Designing an antibody Fv against a phasin domain-containing protein

The site on this phasin domain-containing protein from Gammaproteobacteria poses a mixed chemical problem. Its helical surface sets phenylalanine and methionine among acidic and basic side chains, so a binder has to cover nonpolar groups while accommodating charges of both signs.

Target sequence: MFEKMMTDMQAMMKPYQENLGGKQFQPISNLMILQAKTLEKLGSEQTRFYTECVEAITKQVENITKTTDKSKLQEAQVNFAQDMQSRVSRLFKTNMDIITEARENATSEVEALKTQAKAKA

Starting Fv: VH: QVQLQESGPGLVAPSQSLSITCTVSGFSLTKYKVNWVRQPPGKGLEWLGMIKKGGSAAYNSALKSRLSISKDNSKSQVFLKMNSLHTDDTARYYCARQKLSYLDYWGQGTTLTVSS VL: DIVLTQSPASLSASVGETVTITCRASGNILFSLAWYQQKQGKSPQLLVYYAFILEDGVPSRFSGSGSGTQYSLKINSLQPEDFGSYYCQHDDGDALTFGGGTKLEIK

Predicted complex (target, then binder):
């Protein structure tokens, strides 16, 4: 999804970038900034997810090694599975929010490029 | 508390024009898109169009020639205008707030009847 | 232009049963799908977004699934208050599209 959105955006912009100079490129510069910020947000969220999962796994290993009661071990495993599922769902939601917002912002910049092209003609 | 409320004429003759107002509260029209959706009696939902944060509009391509959507940010109002009404335009008309890609708050709707 | 095709158009089930409603897209929508519930005489209400994520306050007996062009809404342990119509919706950035709806009747 994200890679296709970025590829489509680059293909749409290429004729304008190659044929325009100066301040008429402000929407193109904004699209490049948008691309970098979107990649930064996705990368940052992936890193946060990975770090938090490692921490959760570490705590679960401690719980397993310290607990001898079978019913408490089963409860801990269920709670851990639910926690991990929740973390995956939150990452998915966050990634979809980032991509959807980037799509909305990119559409606005493409509309600005079309407006500049029409005014130039 | 987010609210949307539609207000319209209720009954209109064929070939006339419709004007419906959506009054919103609890959010800014500069930060959220607002959509118009209609539902003919006993039928499903049909998207009509939206007003974007910046004030440009997008429309259902099948209805585009008859629709105009605009807003007044200072009055917190979104306007739907539809020309050349047919009896098939009889429906309940909703406005709904868009959060990213889904409609999280809906008005109660206002019924439009197009009848001779 | 994405077209959403819901099936079945209507469905009858007893309280306690599990039902599944499907939404097929004419092209890959990459999880950008929402589900709405509309009780008779009321406005639609958001149930599920991004194909899987339940809106706050929606009971856990509702779940969304799918990928690509095929998506489903599942209602486990059907309750009397689940009676109504269900719609899927896709947003492509410049247009919203609704499925034709599924009317759920409780026996």

All structures and binding outcomes here are predictions from modelled interfaces, not measurements. Binder residues are marked HC (heavy chain) or LC (light chain), and unmarked residues belong to the target. Numbering is sequential along each chain.

1. Q: How does the starting design respond to HC p.Ser56Asp, HC p.Leu100Tyr, LC p.Phe31Glu and LC p.Asp92Glu? A: The variant comes out far behind in the prediction and is dropped. Originally, HC Leu100 in CDR-H3 rests against target Asp97, Thr100 and Glu101, while LC Phe31 in CDR-L1 meets Phe92. The variant cannot be placed reliably, but trading an aromatic contact for a charge plausibly contributes.

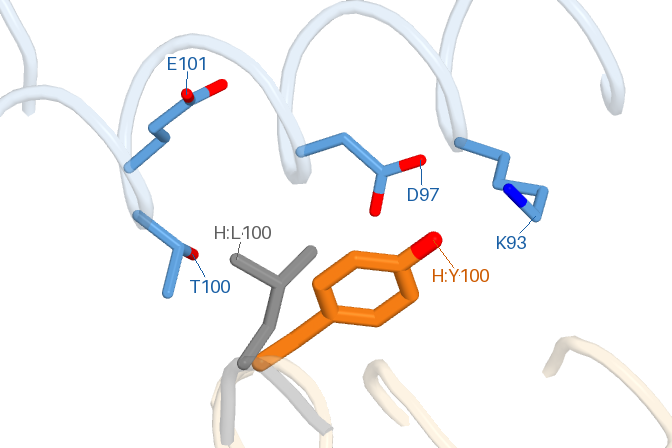
HC p.Leu100Tyr is overlaid on the earlier pose, with the old side chain gray, the new one orange, and target Lys93, Asp97, Thr100 and Glu101 blue. These views use one predicted model apiece and draw its polar contacts as dashes; some don't hold up in repeat predictions, and the text doesn't count them.

2. Q: What follows from LC p.Tyr49Asp with LC p.Gly93Leu? A: This pair falls behind in the prediction, so the starting design stays. The framework residue LC Tyr49 lies against target Lys93, and LC Gly93 in CDR-L3 grazes Arg103. Aspartate could in principle pair with lysine, but no dependable model of the new contacts emerges.

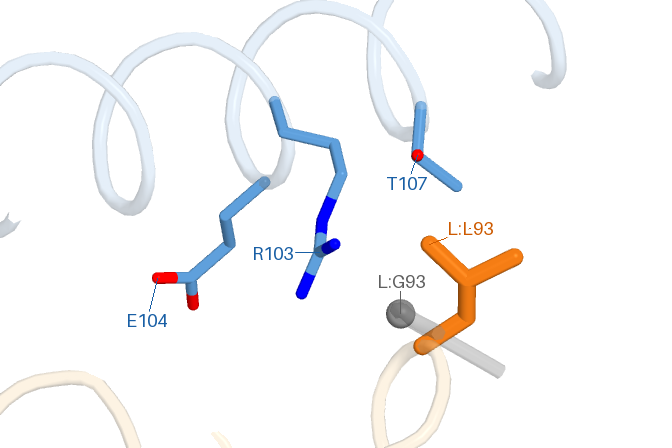
LC p.Gly93Leu is shown with target Arg103, Glu104 and Thr107.

3. Q: Where do LC p.Leu30Phe and LC p.Asp94Leu leave the design? A: It comes out ahead in the prediction and becomes the best design so far. LC Leu30 only brushes target Met96, whereas the larger phenylalanine settles against Asp8, Ala11 and Met12. LC Asp94 sits near the similarly charged Glu111, while its leucine successor has no stable contact. Added packing, reduced repulsion or both may outweigh the loss of HC Lys33's salt bridge to Glu104.

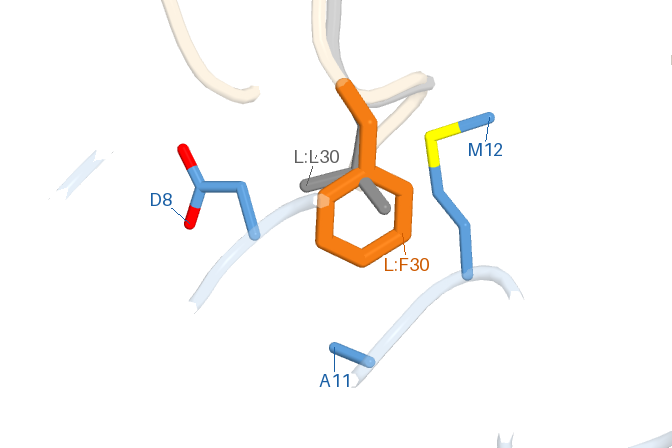
LC p.Leu30Phe appears beside target Asp8, Ala11 and Met12, with the old binder overlaid on the new pose.

4. Q: What is the effect of HC p.Lys33Asn and LC p.Asp92Trp? A: The prediction puts the variant about level with the best design so far, and it is not adopted. Two marginal contacts become definite: HC Asn33 in CDR-H1 hydrogen-bonds to target Glu104, and LC Trp92 leans on Arg103. The contacts do not explain why no gain follows.

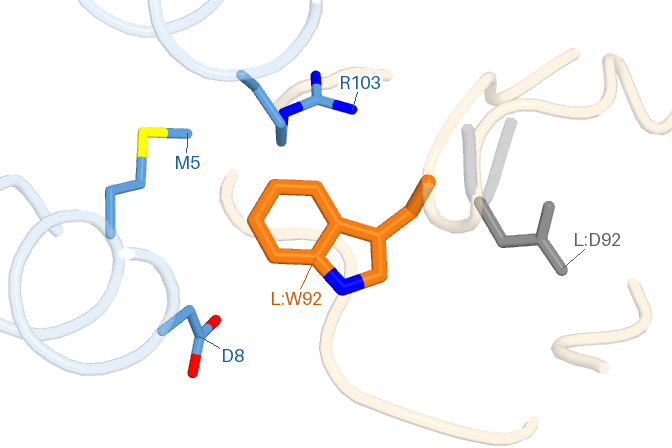
LC p.Asp92Trp is drawn with target Met5, Asp8 and Arg103.

5. Q: How do LC p.Phe31Leu and LC p.Tyr50Trp fare? A: They land far behind in the prediction and are discarded. LC Tyr50 in CDR-L2 nestles against target Phe92, Lys93, Met96 and Asp97, hydrogen-bonding to the last, and LC Phe31 also meets Phe92. The new arrangement is uncertain, but tryptophan is bulkier, lacks the hydroxyl and may fit this spot poorly.

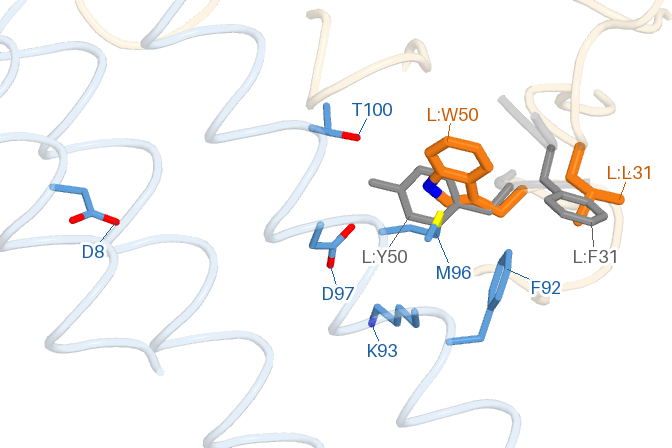
LC p.Tyr50Trp and LC p.Phe31Leu appear with target residues including Phe92, Lys93, Met96 and Asp97.

6. Q: What happens with HC p.Ser56Gly, HC p.Leu100Ser, LC p.Ser32Pro and LC p.Tyr50Asn? A: Far behind in the prediction, this variant is set aside. It has no trustworthy pose. Small polar side chains probably cannot reproduce the packing of HC Leu100 and LC Tyr50 around target Asp97, and proline may distort CDR-L1 near Met96 and Arg103.

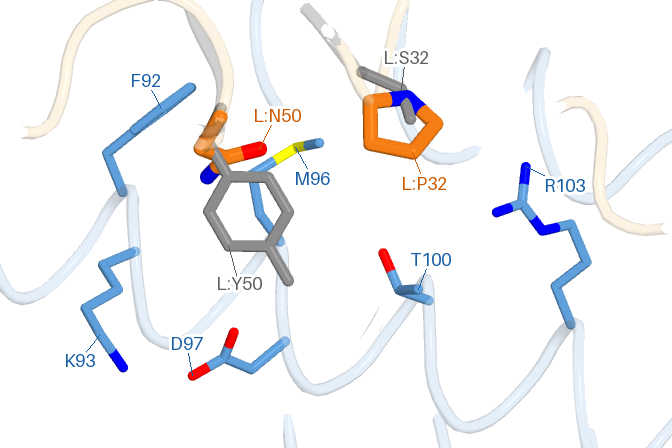
LC p.Tyr50Asn and LC p.Ser32Pro are superimposed on the earlier pose near target Phe92, Met96, Asp97 and Arg103.

7. Q: How does HC p.Lys52Arg with LC p.Phe31Val compare? A: It comes out behind in the prediction and is not kept. HC Arg52 in CDR-H2 preserves the salt bridge to target Glu111 and adds packing, while LC Val31 touches Met96 as well as Phe92. Elsewhere, HC Lys33 replaces HC Lys53 as the partner of Glu104. The cost may lie in LC Tyr50 losing Lys93, or in LC Asp91 approaching the negative Glu104.

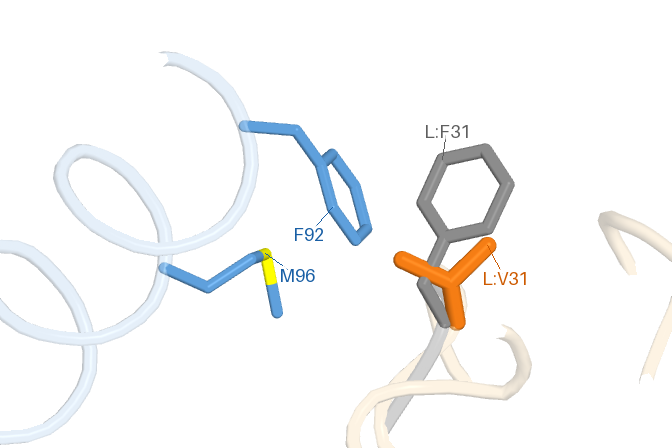
LC p.Phe31Val is shown by target Phe92 and Met96, with the old binder overlaid on the new pose.

8. Q: What do HC p.Ser56Arg, HC p.Leu100Lys, LC p.Ser32Lys and LC p.Asp92Asn do together? A: They put the variant behind in the prediction, and it is dropped. HC Arg56 turns a faint contact with target Glu111 into a salt bridge, and HC Lys33 regains Glu104. HC Lys100 keeps Asp97 and Thr100 but loses Glu101, and LC Asn92 has no lasting partner. LC Lys32 brings positive charge near Arg103, which may explain why LC Asp91 loses its salt bridge and backbone hydrogen bond to that arginine.

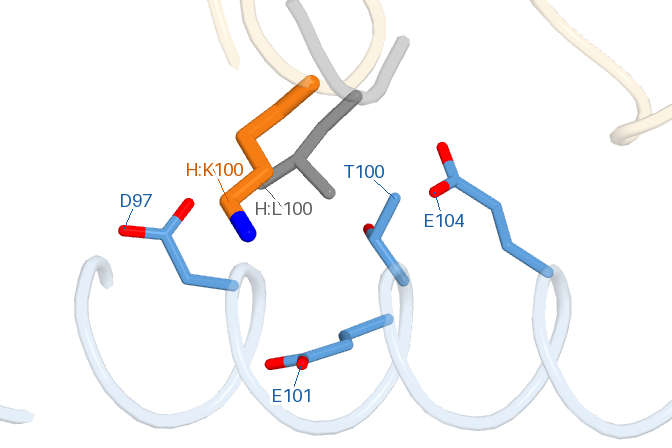
HC p.Leu100Lys is drawn with target Asp97, Thr100, Glu101 and Glu104.

9. Q: What comes of LC p.Tyr50Glu and LC p.Gly93Lys? A: The prediction leaves them far behind, and neither is retained. No reliable complex emerges. Glutamate would remove the ring that meets target Phe92 and Met96 and set an acid beside Asp97. Lysine would add positive charge where glycine skims Arg103 and Thr107.

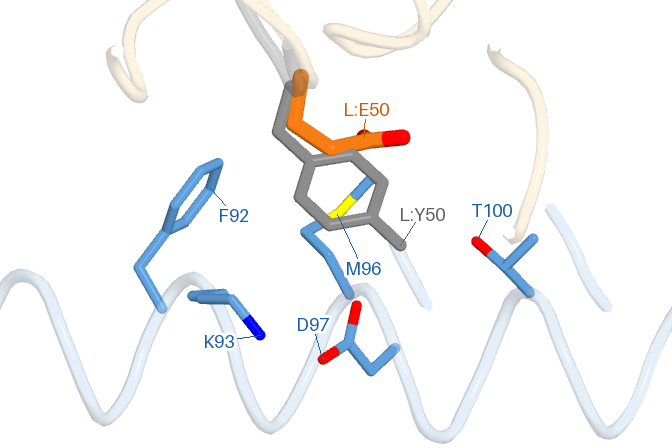
LC p.Tyr50Glu is overlaid on the earlier pose among target Phe92, Lys93, Met96, Asp97 and Thr100.

10. Q: Where do HC p.Ser56Ala and HC p.Leu100Ile place the variant? A: It finishes behind in the prediction, leaving the best design so far unchanged. HC Ala56 gives up serine's light touch on target Glu111. HC Ile100 holds Asp97 and Thr100 but not Glu101, and Glu104 switches from HC Lys53 to HC Lys33. These modest shifts do not clearly explain the result.

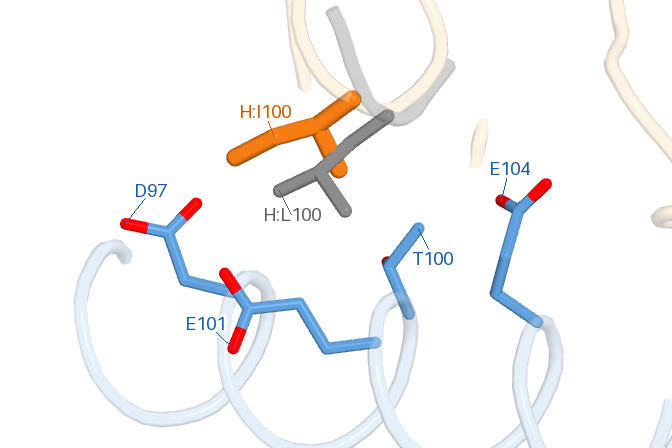
HC p.Leu100Ile appears with target Asp97, Thr100, Glu101 and Glu104.

11. Q: What results from LC p.Tyr50Val plus LC p.Phe52Gly? A: This variant comes out far behind in the prediction and is discarded. Both original CDR-L2 rings lie against target Phe92. Removing them probably strips away nonpolar packing along with the hydrogen bond to Asp97, although the new pose is unresolved.

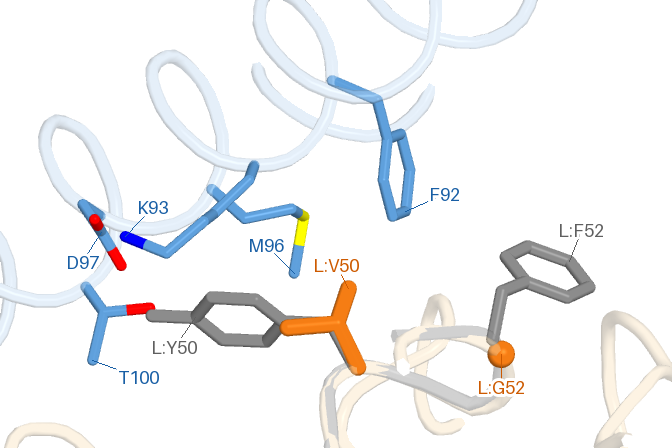
LC p.Tyr50Val and LC p.Phe52Gly are superimposed on the earlier pose near target Phe92, Lys93, Met96 and Asp97.

12. Q: How do HC p.Leu100Lys, HC p.Ser101Thr, LC p.Asp92Ser and LC p.Gly93Val fare? A: Together they come out ahead in the prediction, and all are carried forward. LC Val93 fits against target Arg103, Glu104 and Thr107, where glycine offers little, and HC Thr101 firms up serine's slight contact with Thr100. HC Lys100 retains only Asp97, and LC Ser92 loses a marginal touch on Arg103. HC Lys33 takes over Glu104 from HC Lys53, while HC Lys52's bridge to Glu111 and LC Asp91's backbone hydrogen bond to Arg103 disappear. The new packing may outweigh these losses, but no replacement can be credited alone.

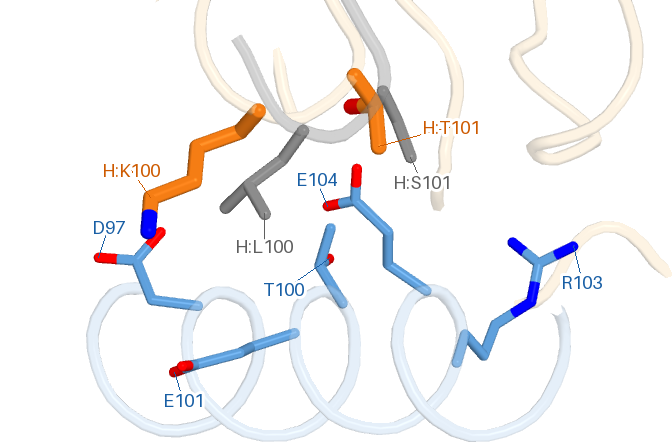
HC p.Leu100Lys and HC p.Ser101Thr are shown with target Asp97, Thr100, Glu101, Arg103 and Glu104.

13. Q: What happens with LC p.Ser32Val and LC p.Ile53Met? A: The variant moves ahead in the prediction and is now the best design so far. LC Val32 grazes target Thr100 in addition to Met96 and Arg103, and LC Met53 covers Phe92 and Lys93 as isoleucine does. LC Asp91 gains a backbone hydrogen bond and a salt bridge to Arg103, so the benefit may be indirect.

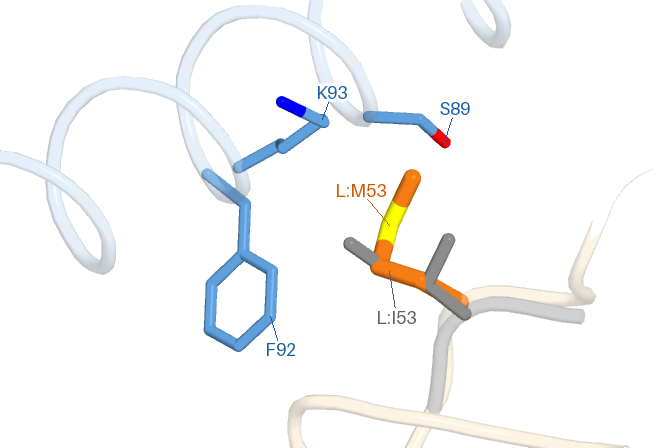
LC p.Ile53Met is drawn beside target Ser89, Phe92 and Lys93.

14. Q: What is the effect of HC p.Thr101Asn with LC p.Tyr49Gly? A: In the prediction this pair falls far behind, and it is not adopted. HC Asn101 keeps the packing on target Thr100 and adds a hydrogen bond, and LC Ser92 gains a backbone hydrogen bond to Arg103. However, LC Gly49 loses tyrosine's contact with Lys93, LC Phe31 leaves Met96, LC Met53 leaves Phe92, and LC Asp91's salt bridge to Arg103 breaks. The framework tyrosine may therefore help seat the wider interface.

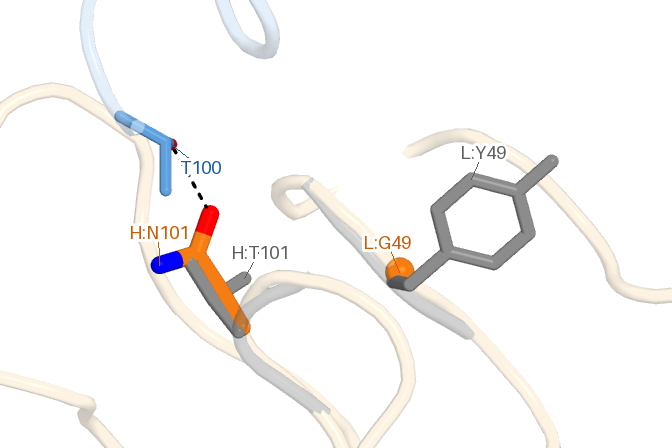
HC p.Thr101Asn and LC p.Tyr49Gly appear with target Thr100, with the old binder overlaid on the new pose.

15. Q: What follows from HC p.Lys100Asn, LC p.Val32Leu, LC p.Tyr50Glu and LC p.Leu94Tyr? A: The combination ends far behind in the prediction and is dropped. Beforehand, HC Lys100 touches target Asp97 and LC Leu94 has come to rest on Thr107. Their successors cannot be placed with confidence, but exchanging LC Tyr50 for an acid beside Asp97 is again a likely liability.

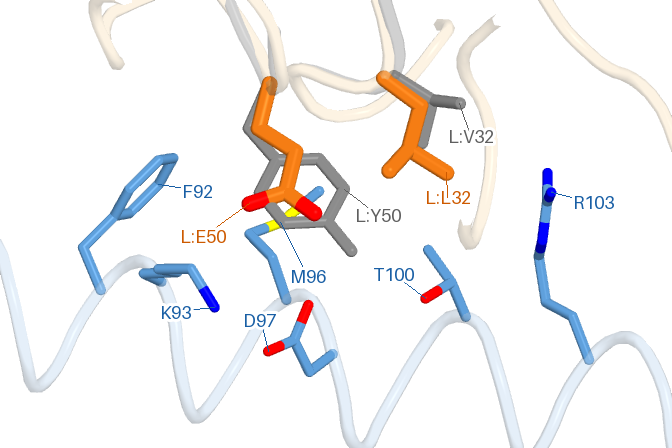
LC p.Tyr50Glu and LC p.Val32Leu are overlaid on the earlier pose near target Phe92, Met96, Asp97 and Arg103.

16. Q: How do LC p.Tyr49Arg, LC p.Tyr50Leu, LC p.Ser92Gly and LC p.Val93Ile compare? A: They come out far behind in the prediction, and none is kept. Without a credible pose, the causes are conjecture. Both tyrosines touching target Lys93 are gone, arginine may repel that lysine, and isoleucine may crowd valine's place by Arg103, Glu104 and Thr107.

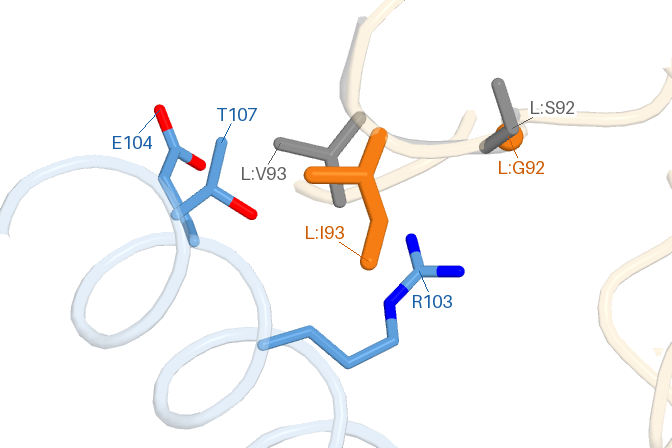
LC p.Val93Ile and LC p.Ser92Gly are shown with target Arg103, Glu104 and Thr107.

The overall best is variant 13, which includes the replacements from variants 3 and 12. It comes out far ahead of the starting design in the prediction, with a confidently modelled interface.

Final Fv: VH: QVQLQESGPGLVAPSQSLSITCTVSGFSLTKYKVNWVRQPPGKGLEWLGMIKKGGSAAYNSALKSRLSISKDNSKSQVFLKMNSLHTDDTARYYCARQKKTYLDYWGQGTTLTVSS VL: DIVLTQSPASLSASVGETVTITCRASGNIFFVLAWYQQKQGKSPQLLVYYAFMLEDGVPSRFSGSGSGTQYSLKINSLQPEDFGSYYCQHDSVLALTFGGGTKLEIK

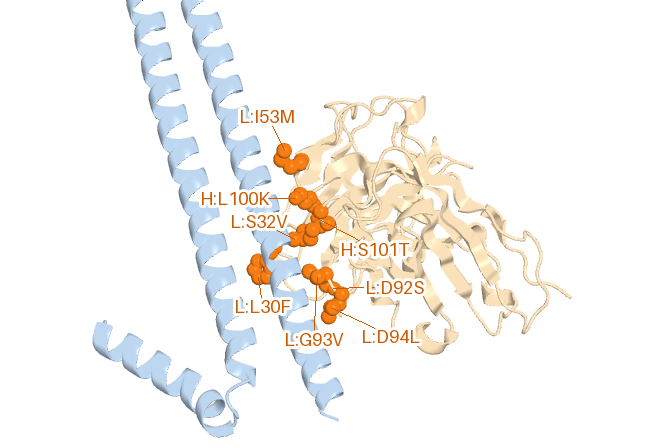
The final complex shows the target in pale blue and the binder in pale orange, with side chains that differ from the start as orange spheres.

The predictions favor aromatic and nonpolar cover over target Phe92, Lys93 and Met96, supplied by LC Phe31, LC Tyr49, LC Tyr50, LC Phe52 and LC Met53, with LC Tyr50 also hydrogen-bonding to Asp97. Further along the helix, they favor compact branched side chains: HC Thr101 on Thr100, and LC Val93 against Arg103, Glu104 and Thr107. LC Phe30 and LC Leu94 are favored as a pair. Charges in the final model are complementary, with LC Asp91 at Arg103, HC Lys33 at Glu104 and HC Lys100 against Asp97.

The predictions argue against replacing LC Tyr49 or LC Tyr50, since every variant that does so falls behind, although neither is changed alone. They also discourage like charges near Arg103 or the target's acids, and accepting an extra hydrogen bond or salt bridge at the expense of the aromatic packing.